Substitutions in a minibinder against a CHY-type domain-containing protein

The target is a CHY-type domain-containing protein from Bacilli.

Target sequence: MKISEFDIQGAIDQATRCQHYHTGKDIIAIRFYCCNRYFPCHLCHEAYGCGKGEVWPREKFNEKAILCGSCKEELTINQYINSDNTCPNCQASFNSGCSLHYHLYFEHFHPSCPFGDDG

Starting binder sequence: SNMSRRELMNGLRYYVAEFRRALRRLGGRDPEKTRVARDLILDSQKVLANPHKGSREEMLVLYNMALKMLAAIQ

Predicted complex (target, then binder):
Amino acid sequence: MKISEFDIQGAIDQATRCQHYHTGKDIIAIRFYCCNRYFPCHLCHEAYGCGKGEVWPREKFNEKAILCGSCKEELTINQYINSDNTCPNCQASFNSGCSLHYHLYFEHFHPSCPFGDDG
Amino acid sequence: SNMSRRELMNGLRYYVAEFRRALRRLGGRDPEKTRVARDLILDSQKVLANPHKGSREEMLVLYNMALKMLAAIQ
Repeated sequence: MKISEFDIQGAIDQATRCQHYHTGKDIIAIRFYCCNRYFPCHLCHEAYGCGKGEVWPREKFNEKAILCGSCKEELTINQYINSDNTCPNCQASFNSGCSLHYHLYFEHFHPSCPFGDDG
Repeated sequence: SNMSRRELMNGLRYYVAEFRRALRRLGGRDPEKTRVARDLILDSQKVLANPHKGSREEMLVLYNMALKMLAAIQ
């Protein structure tokens, strides 16, 4: 489906909802590091994506990788993670449950963590 | 927000305790929430053990991930 300038495969409406997540607050799409394409969720990426599953490295968290389905503005990963589940541009509410899937999109501190590995 | 490293460390200690309580309440039910809680505990413990190996900005990202993930588990 064409949404703004993007072809978002798996989307079922203009707010980027999909068959897996379609509540009123399921209004983000994620740009996947491995293929540079927006999908509404990780299950849509599994179904239609590149098959790789690479995550955004922490040094790239100022890259635009979240699309707000309400206002169509892109957010950086830092803007998204550091928000209160609210779009900073249009104040639309995001589903707070999406944080359970952050590890599928973004590097957490586990094996490349600069704080903990003795190397 | 302009939290100090000390404030972020205190927050992470609080969240480790809360994630451990959440794991006990889950009792092995809900594999997705269990994985999230365990990963956040491990990452937070790495930061708490070596707080100066990374930037304050990196610590803030972990703090905000922990905050959101705890809310989503409860």

All structures and binding outcomes described here are computed predictions, and none has been measured.

The first mutant carries M65→H in the binder's third helix. Its parent, the best design so far, is the starting binder, which cannot be placed reliably on the target, so the partners of M65 are unknown. The mutant comes out behind in the prediction and is also uncertainly placed. Trading a flexible, nonpolar chain for a polar ring may remove useful hydrophobic surface.

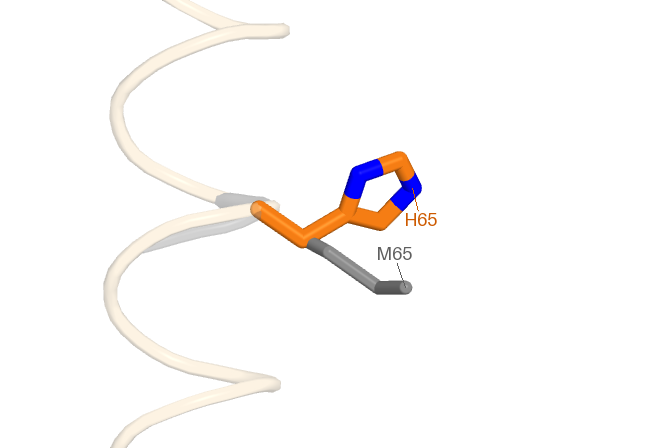
M65→H with the old binder laid onto the new pose, the old side chain in gray and the new in orange; target residues, blue in close-ups, are too distant to be drawn here. Each close-up shows one of several predicted models, with close polar atoms joined by dashes; the discussion ignores those that don't recur across predictions.

K33→F puts an aromatic ring in the binder's second helix, replacing a lysine with no assignable contacts. Predicted affinity is lower. The binder still has no settled position, which suggests that extra hydrophobic bulk here is not enough to anchor it.

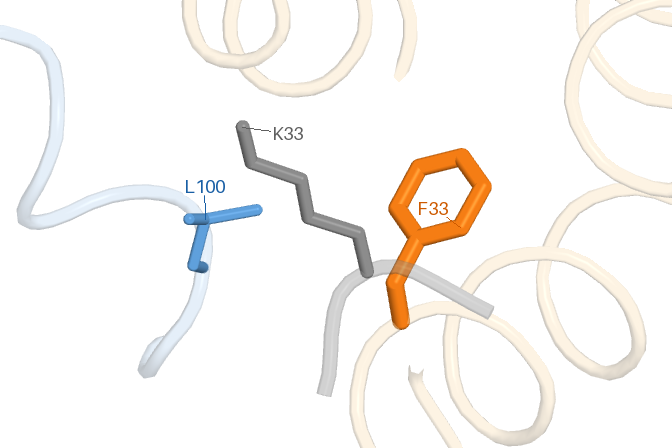
K33→F in the binder, with target L100.

V36→W, one turn along that helix, enlarges a small nonpolar residue whose partners are likewise unknown. This mutant falls behind the parent in the prediction. Tryptophan may need more room than the site offers, though there is no dependable complex in which to check.

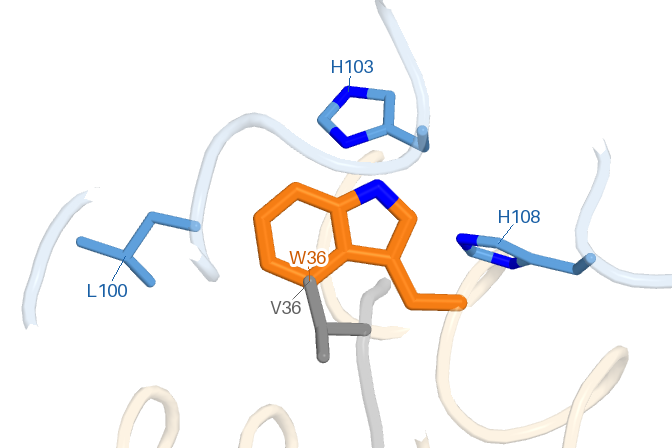
V36→W in the binder, with target L100, H103 and H108.

E32→R reverses a charge in the second helix, where the glutamate has no established partner. The result is a lower predicted affinity. The site may prefer an acid, but the placement remains too uncertain for contacts to explain the loss.

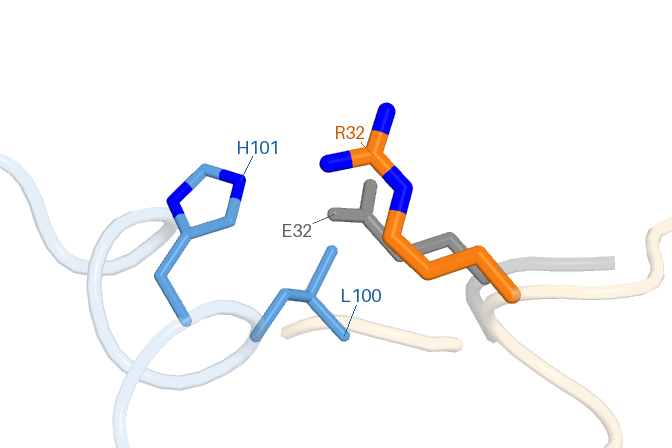
E32→R in the binder, with target L100 and H101.

In the third helix, N64→Y exchanges a small amide, also without known contacts, for a large aromatic side chain. The prediction puts the mutant behind. No clear binding mode emerges, and either the added bulk or the loss of the amide's hydrogen bonding could be responsible.

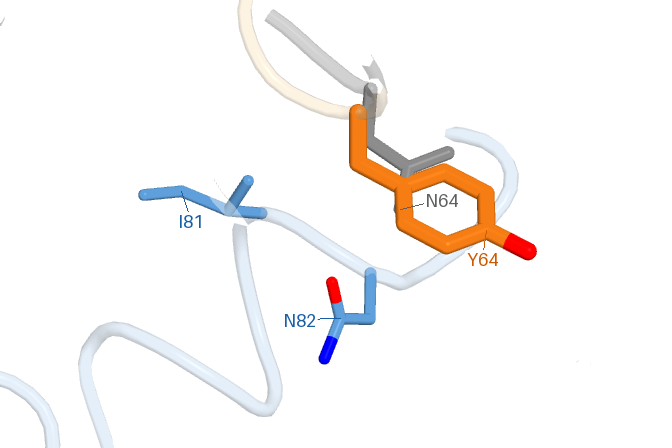
N64→Y in the binder, with target I81 and N82.

L62→V shortens a third-helix leucine whose contacts are undefined. Predicted affinity drops, and the docking stays unresolved. Valine has less reach than leucine and is less comfortable in a helix, so either property might matter.

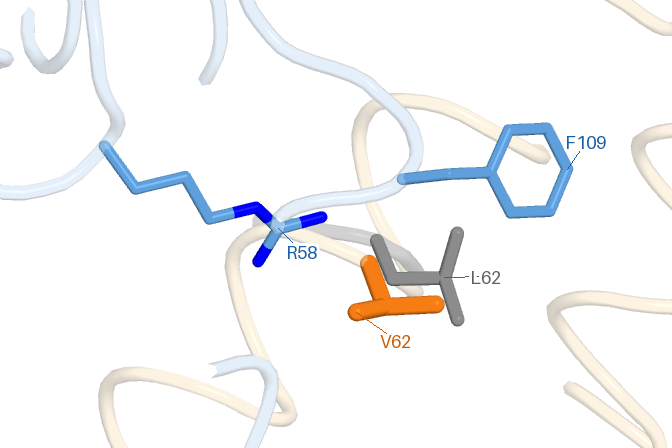
L62→V in the binder, with target R58 and F109.

N64→Q/M69→F lengthens an amide and turns a methionine into an aromatic residue, at two third-helix positions with no known partners. The pair comes out behind in the prediction. There is again no trustworthy interface, and the effects of the two substitutions cannot be separated. The starting binder remains the parent.

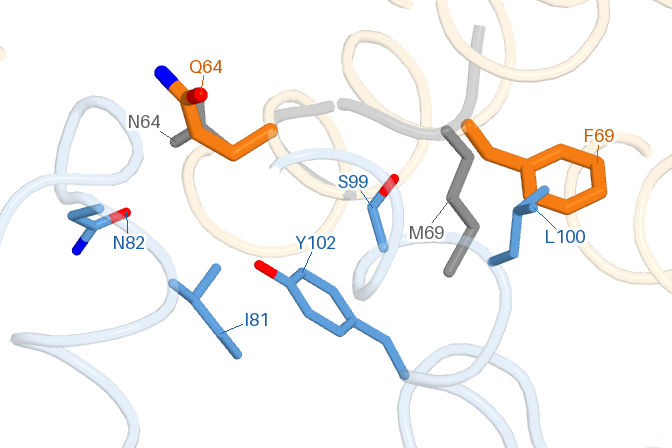
N64→Q/M69→F in the binder, with target I81, N82, S99, L100 and Y102.

L67→R places a long, positively charged side chain in the third helix, instead of a leucine with no assignable contacts. Predicted affinity is far higher, and the binder now takes a definite position on the target. Binder R67 forms a salt bridge with target D84 and a hydrogen bond to the backbone of target S83. Leucine can make neither interaction, so matching this polar, acidic loop probably helps fix the helix in place. This mutant becomes the parent.

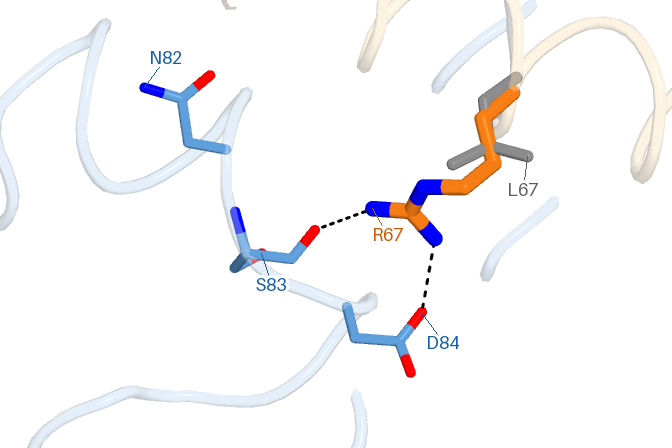
L67→R in the binder, with target N82, S83 and D84.

K46→Y changes a second-helix lysine that only grazes target P111, C113 and P114. The mutant comes out far ahead in the prediction. Binder Y46 rests against target H110 and P111, and the likely advantage is its flat ring, which suits histidine and proline rings better than a mobile, charged chain does.

The interface also shifts elsewhere. Binder V47 and M65 gain contact with target F109 as binder E58 loses it, and the hydrogen bonds from binder D43 to target H108 and from binder R67 to the target S83 backbone disappear. The new nonpolar packing seems to outweigh those losses. Y46 is carried forward with R67.

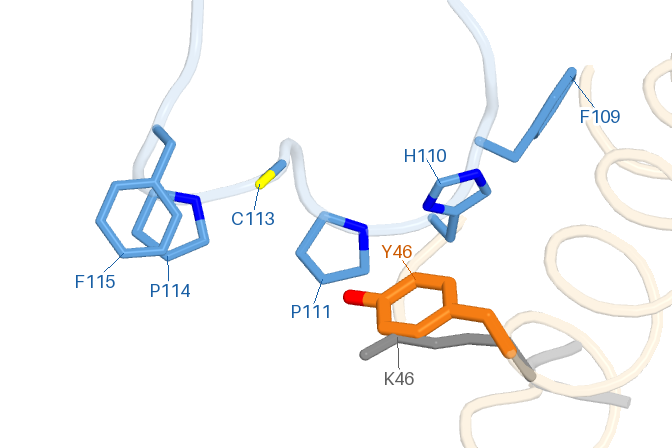
K46→Y in the binder, with target F109, H110, P111, C113, P114 and F115.

L62→I/N64→Y alters two third-helix residues whose roles can now be seen. Binder L62 lies against target F109, while binder N64 sits on target I81 and N82 and hydrogen bonds to the latter. Predicted affinity is much lower, and the binder loses its defined placement. Tyrosine may crowd a site that fits an amide, in keeping with the earlier result for N64→Y alone, but the branching of isoleucine could contribute too.

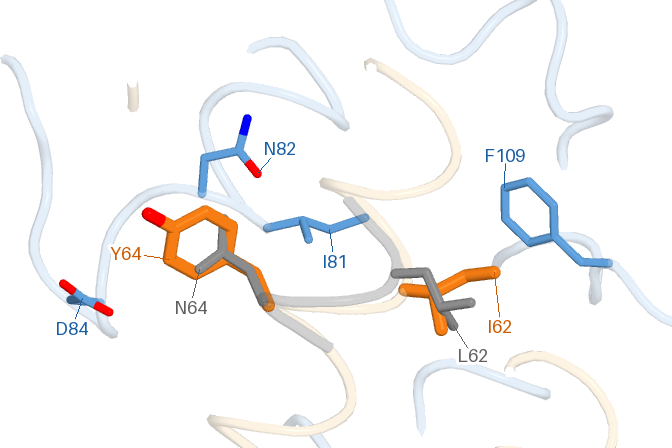
L62→I/N64→Y in the binder, with target I81, N82, D84 and F109.

R25→E reverses a charge in the first helix, where the arginine makes no lasting contact with the target. The prediction is essentially unchanged. Glutamate finds no steady partner either, so the position probably lies outside the interface. The parent is kept.

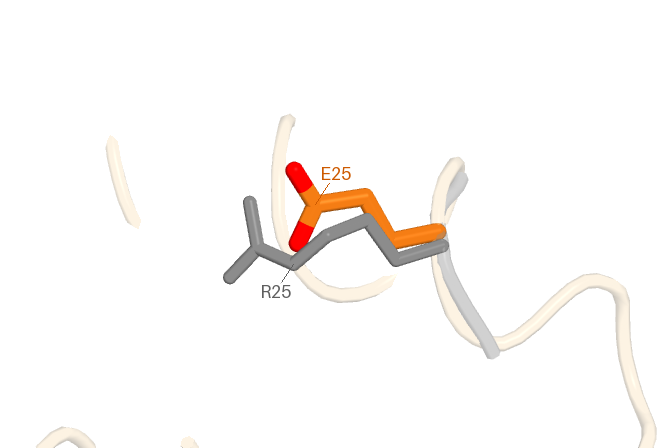
R25→E in the binder, with no target residue near enough to be drawn.

L60→H replaces a third-helix leucine that just brushes target N82. This mutant lands far behind in the prediction. Histidine brushes the same residue, so the contacts do not explain the loss. One possibility is that leucine supports the binder's own helix better.

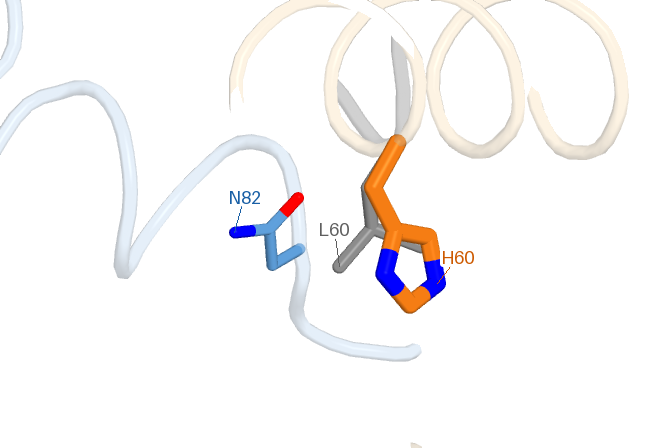
L60→H in the binder, with target N82.

E58→Y/L60→H combines that substitution beside target N82 with the replacement of binder E58, a third-helix residue that forms a salt bridge with target R58. Predicted affinity is far below the parent's, and no reliable complex results. Tyrosine cannot preserve the charge pair, but L60→H is already very costly alone, so the share due to E58→Y is unknown.

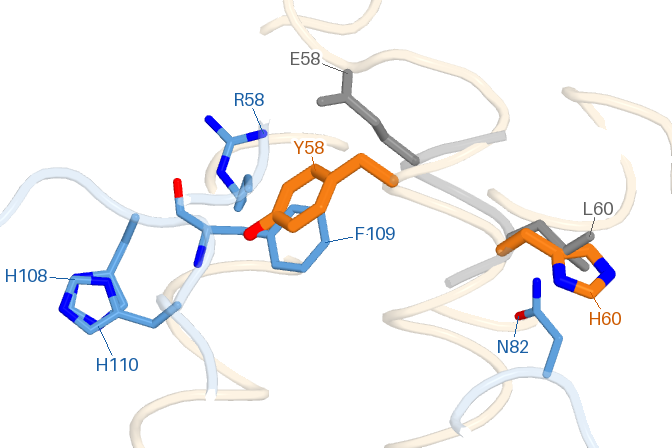
E58→Y/L60→H with the mutant laid onto the parent's pose, showing target R58, N82, H108, F109 and H110.

K68→Y/I73→L changes the later part of the third helix. Binder K68 hydrogen bonds to the backbone of target Y80, I81 and S83, to target Y102 and, through its own backbone, to target S99. Binder I73 only skims target L100. The prediction places this mutant far behind, with no settled position on the target. A lysine's ammonium group can donate to several oxygens at once, which tyrosine cannot reproduce. Losing that network is a plausible cause, although neither substitution is tested alone.

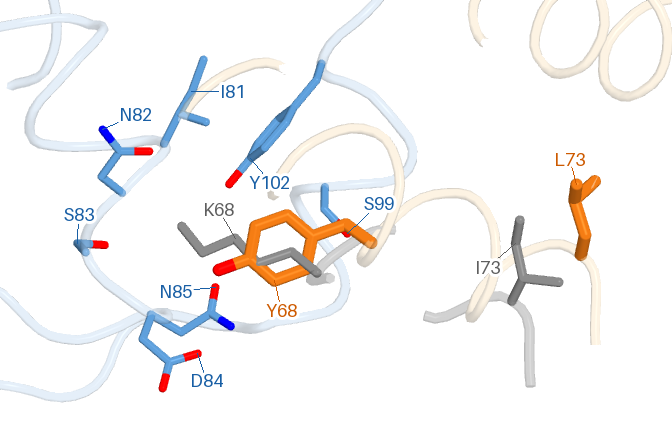
K68→Y/I73→L in the binder, with target I81, N82, S83, D84, N85, S99 and Y102.

G54→F/M69→S adds a ring at a loop glycine that has no steady target contact, and shrinks a third-helix methionine that leans on target S99 and Y102. The mutant comes out ahead in the prediction. Binder F54 now meets target F109, while binder S69 makes only glancing contact with target S99 and L100. Binder M65 also trades its contact with target F109 for one with target F106. The new aromatic pairing may supply the gain, or the smaller serine may let the helix settle, and this mutant cannot distinguish the two. Both substitutions enter the parent.

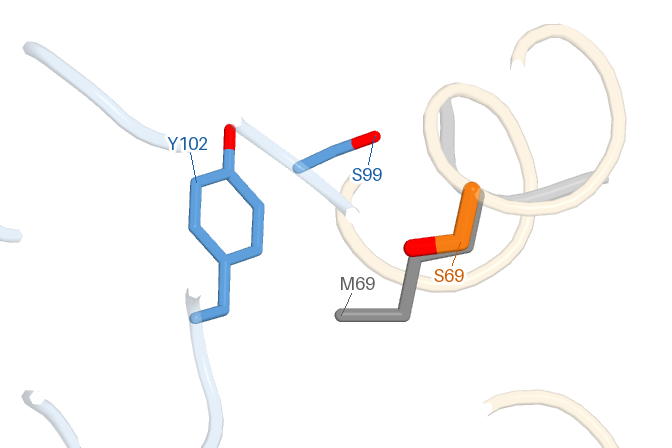
M69→S in the binder, with target S99 and Y102.

L42→Y replaces a second-helix leucine that lies against target H110. Predicted affinity stays about level, and the parent is retained. Tyrosine touches the same histidine, so its larger ring apparently adds little to what leucine provides.

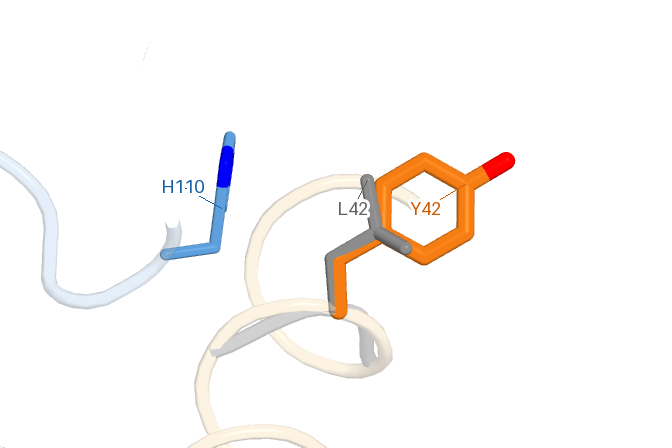
L42→Y in the binder, with target H110.

N64→Q adds a methylene group to the third-helix amide that contacts target I81 and N82 and hydrogen bonds to N82. The mutant is behind in the prediction and is set aside. Glutamine keeps the packing but loses the hydrogen bond, probably because its amide reaches too far. A need for asparagine's compact geometry would also fit the earlier mutants with tyrosine or glutamine here.

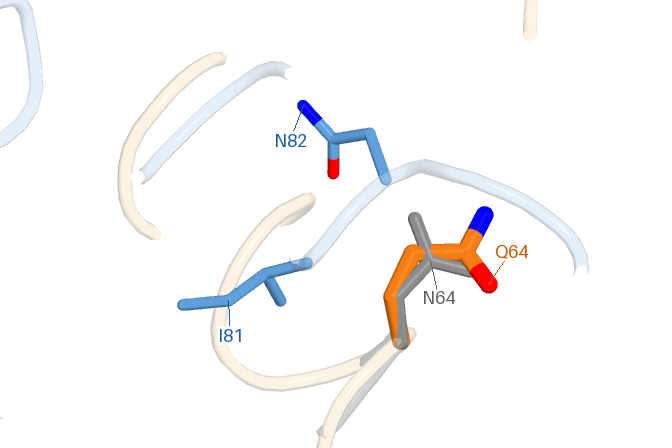
N64→Q in the binder, with target I81 and N82.

L42→A trims the second-helix leucine beside target H110 to a methyl group. The prediction shows no appreciable change, so the parent stays. Alanine still contacts that histidine, and since alanine, leucine and tyrosine fare alike, size seems to matter little here.

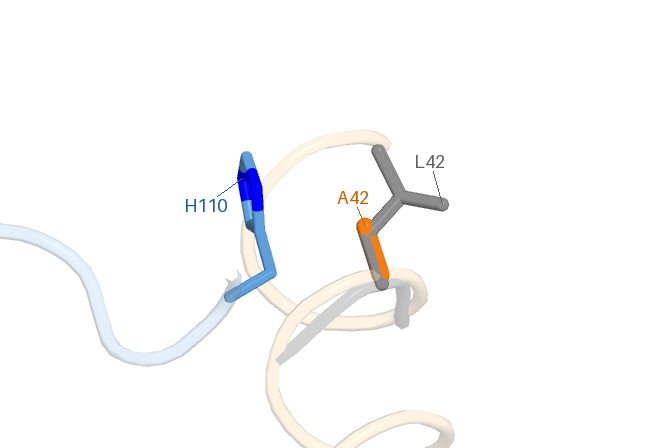
L42→A in the binder, with target H110.

The best design in this ranked series is K46→Y/G54→F/L67→R/M69→S. It comes out far ahead of the starting binder in the prediction, and its interface is modelled with confidence.

Final binder sequence: SNMSRRELMNGLRYYVAEFRRALRRLGGRDPEKTRVARDLILDSQYVLANPHKFSREEMLVLYNMARKSLAAIQ

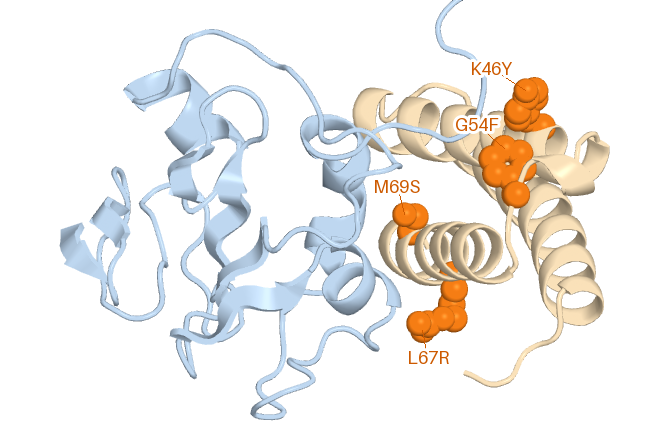
The whole final complex, with the target in pale blue, the binder in pale orange and the side chains that differ from the start as orange spheres.

The predictions favor a binder whose third helix meets the target stretch from Y80 to D84 with well-matched polar groups. That means arginine at binder position 67 to pair with target D84, asparagine at 64 to hydrogen bond to target N82, and probably lysine at 68 to engage the target backbone and target Y102. The final model also has binder E58 in a salt bridge with target R58 and binder E32 hydrogen bonded to target H101, which argues for keeping both acids.

Along the target loop from F106 to P111, the predictions favor mostly aromatic and nonpolar side chains. Binder Y46, on target H110 and P111, has the most direct support. Binder V47, F54, V61 and L62 gather around target F109, though F54 is tested only together with S69, and binder D43 adds hydrogen bonds to the loop's backbone. Binder M65 links the two regions by touching target I81, Y102 and F106, while binder K33, V36 and A72 cover target L100.

The predictions count against a longer or bulkier residue at binder position 64, histidine at 60 or 65, aromatic rings at 33 or 36, arginine at 32 and valine at 62, although several of these are tested only in a binder with no reliable placement. Tyrosine at 58 or 68 is suspect on the evidence of paired substitutions. Binder positions 25 and 42 tolerate the changes tried, making them the likeliest places to vary the sequence without lowering predicted affinity.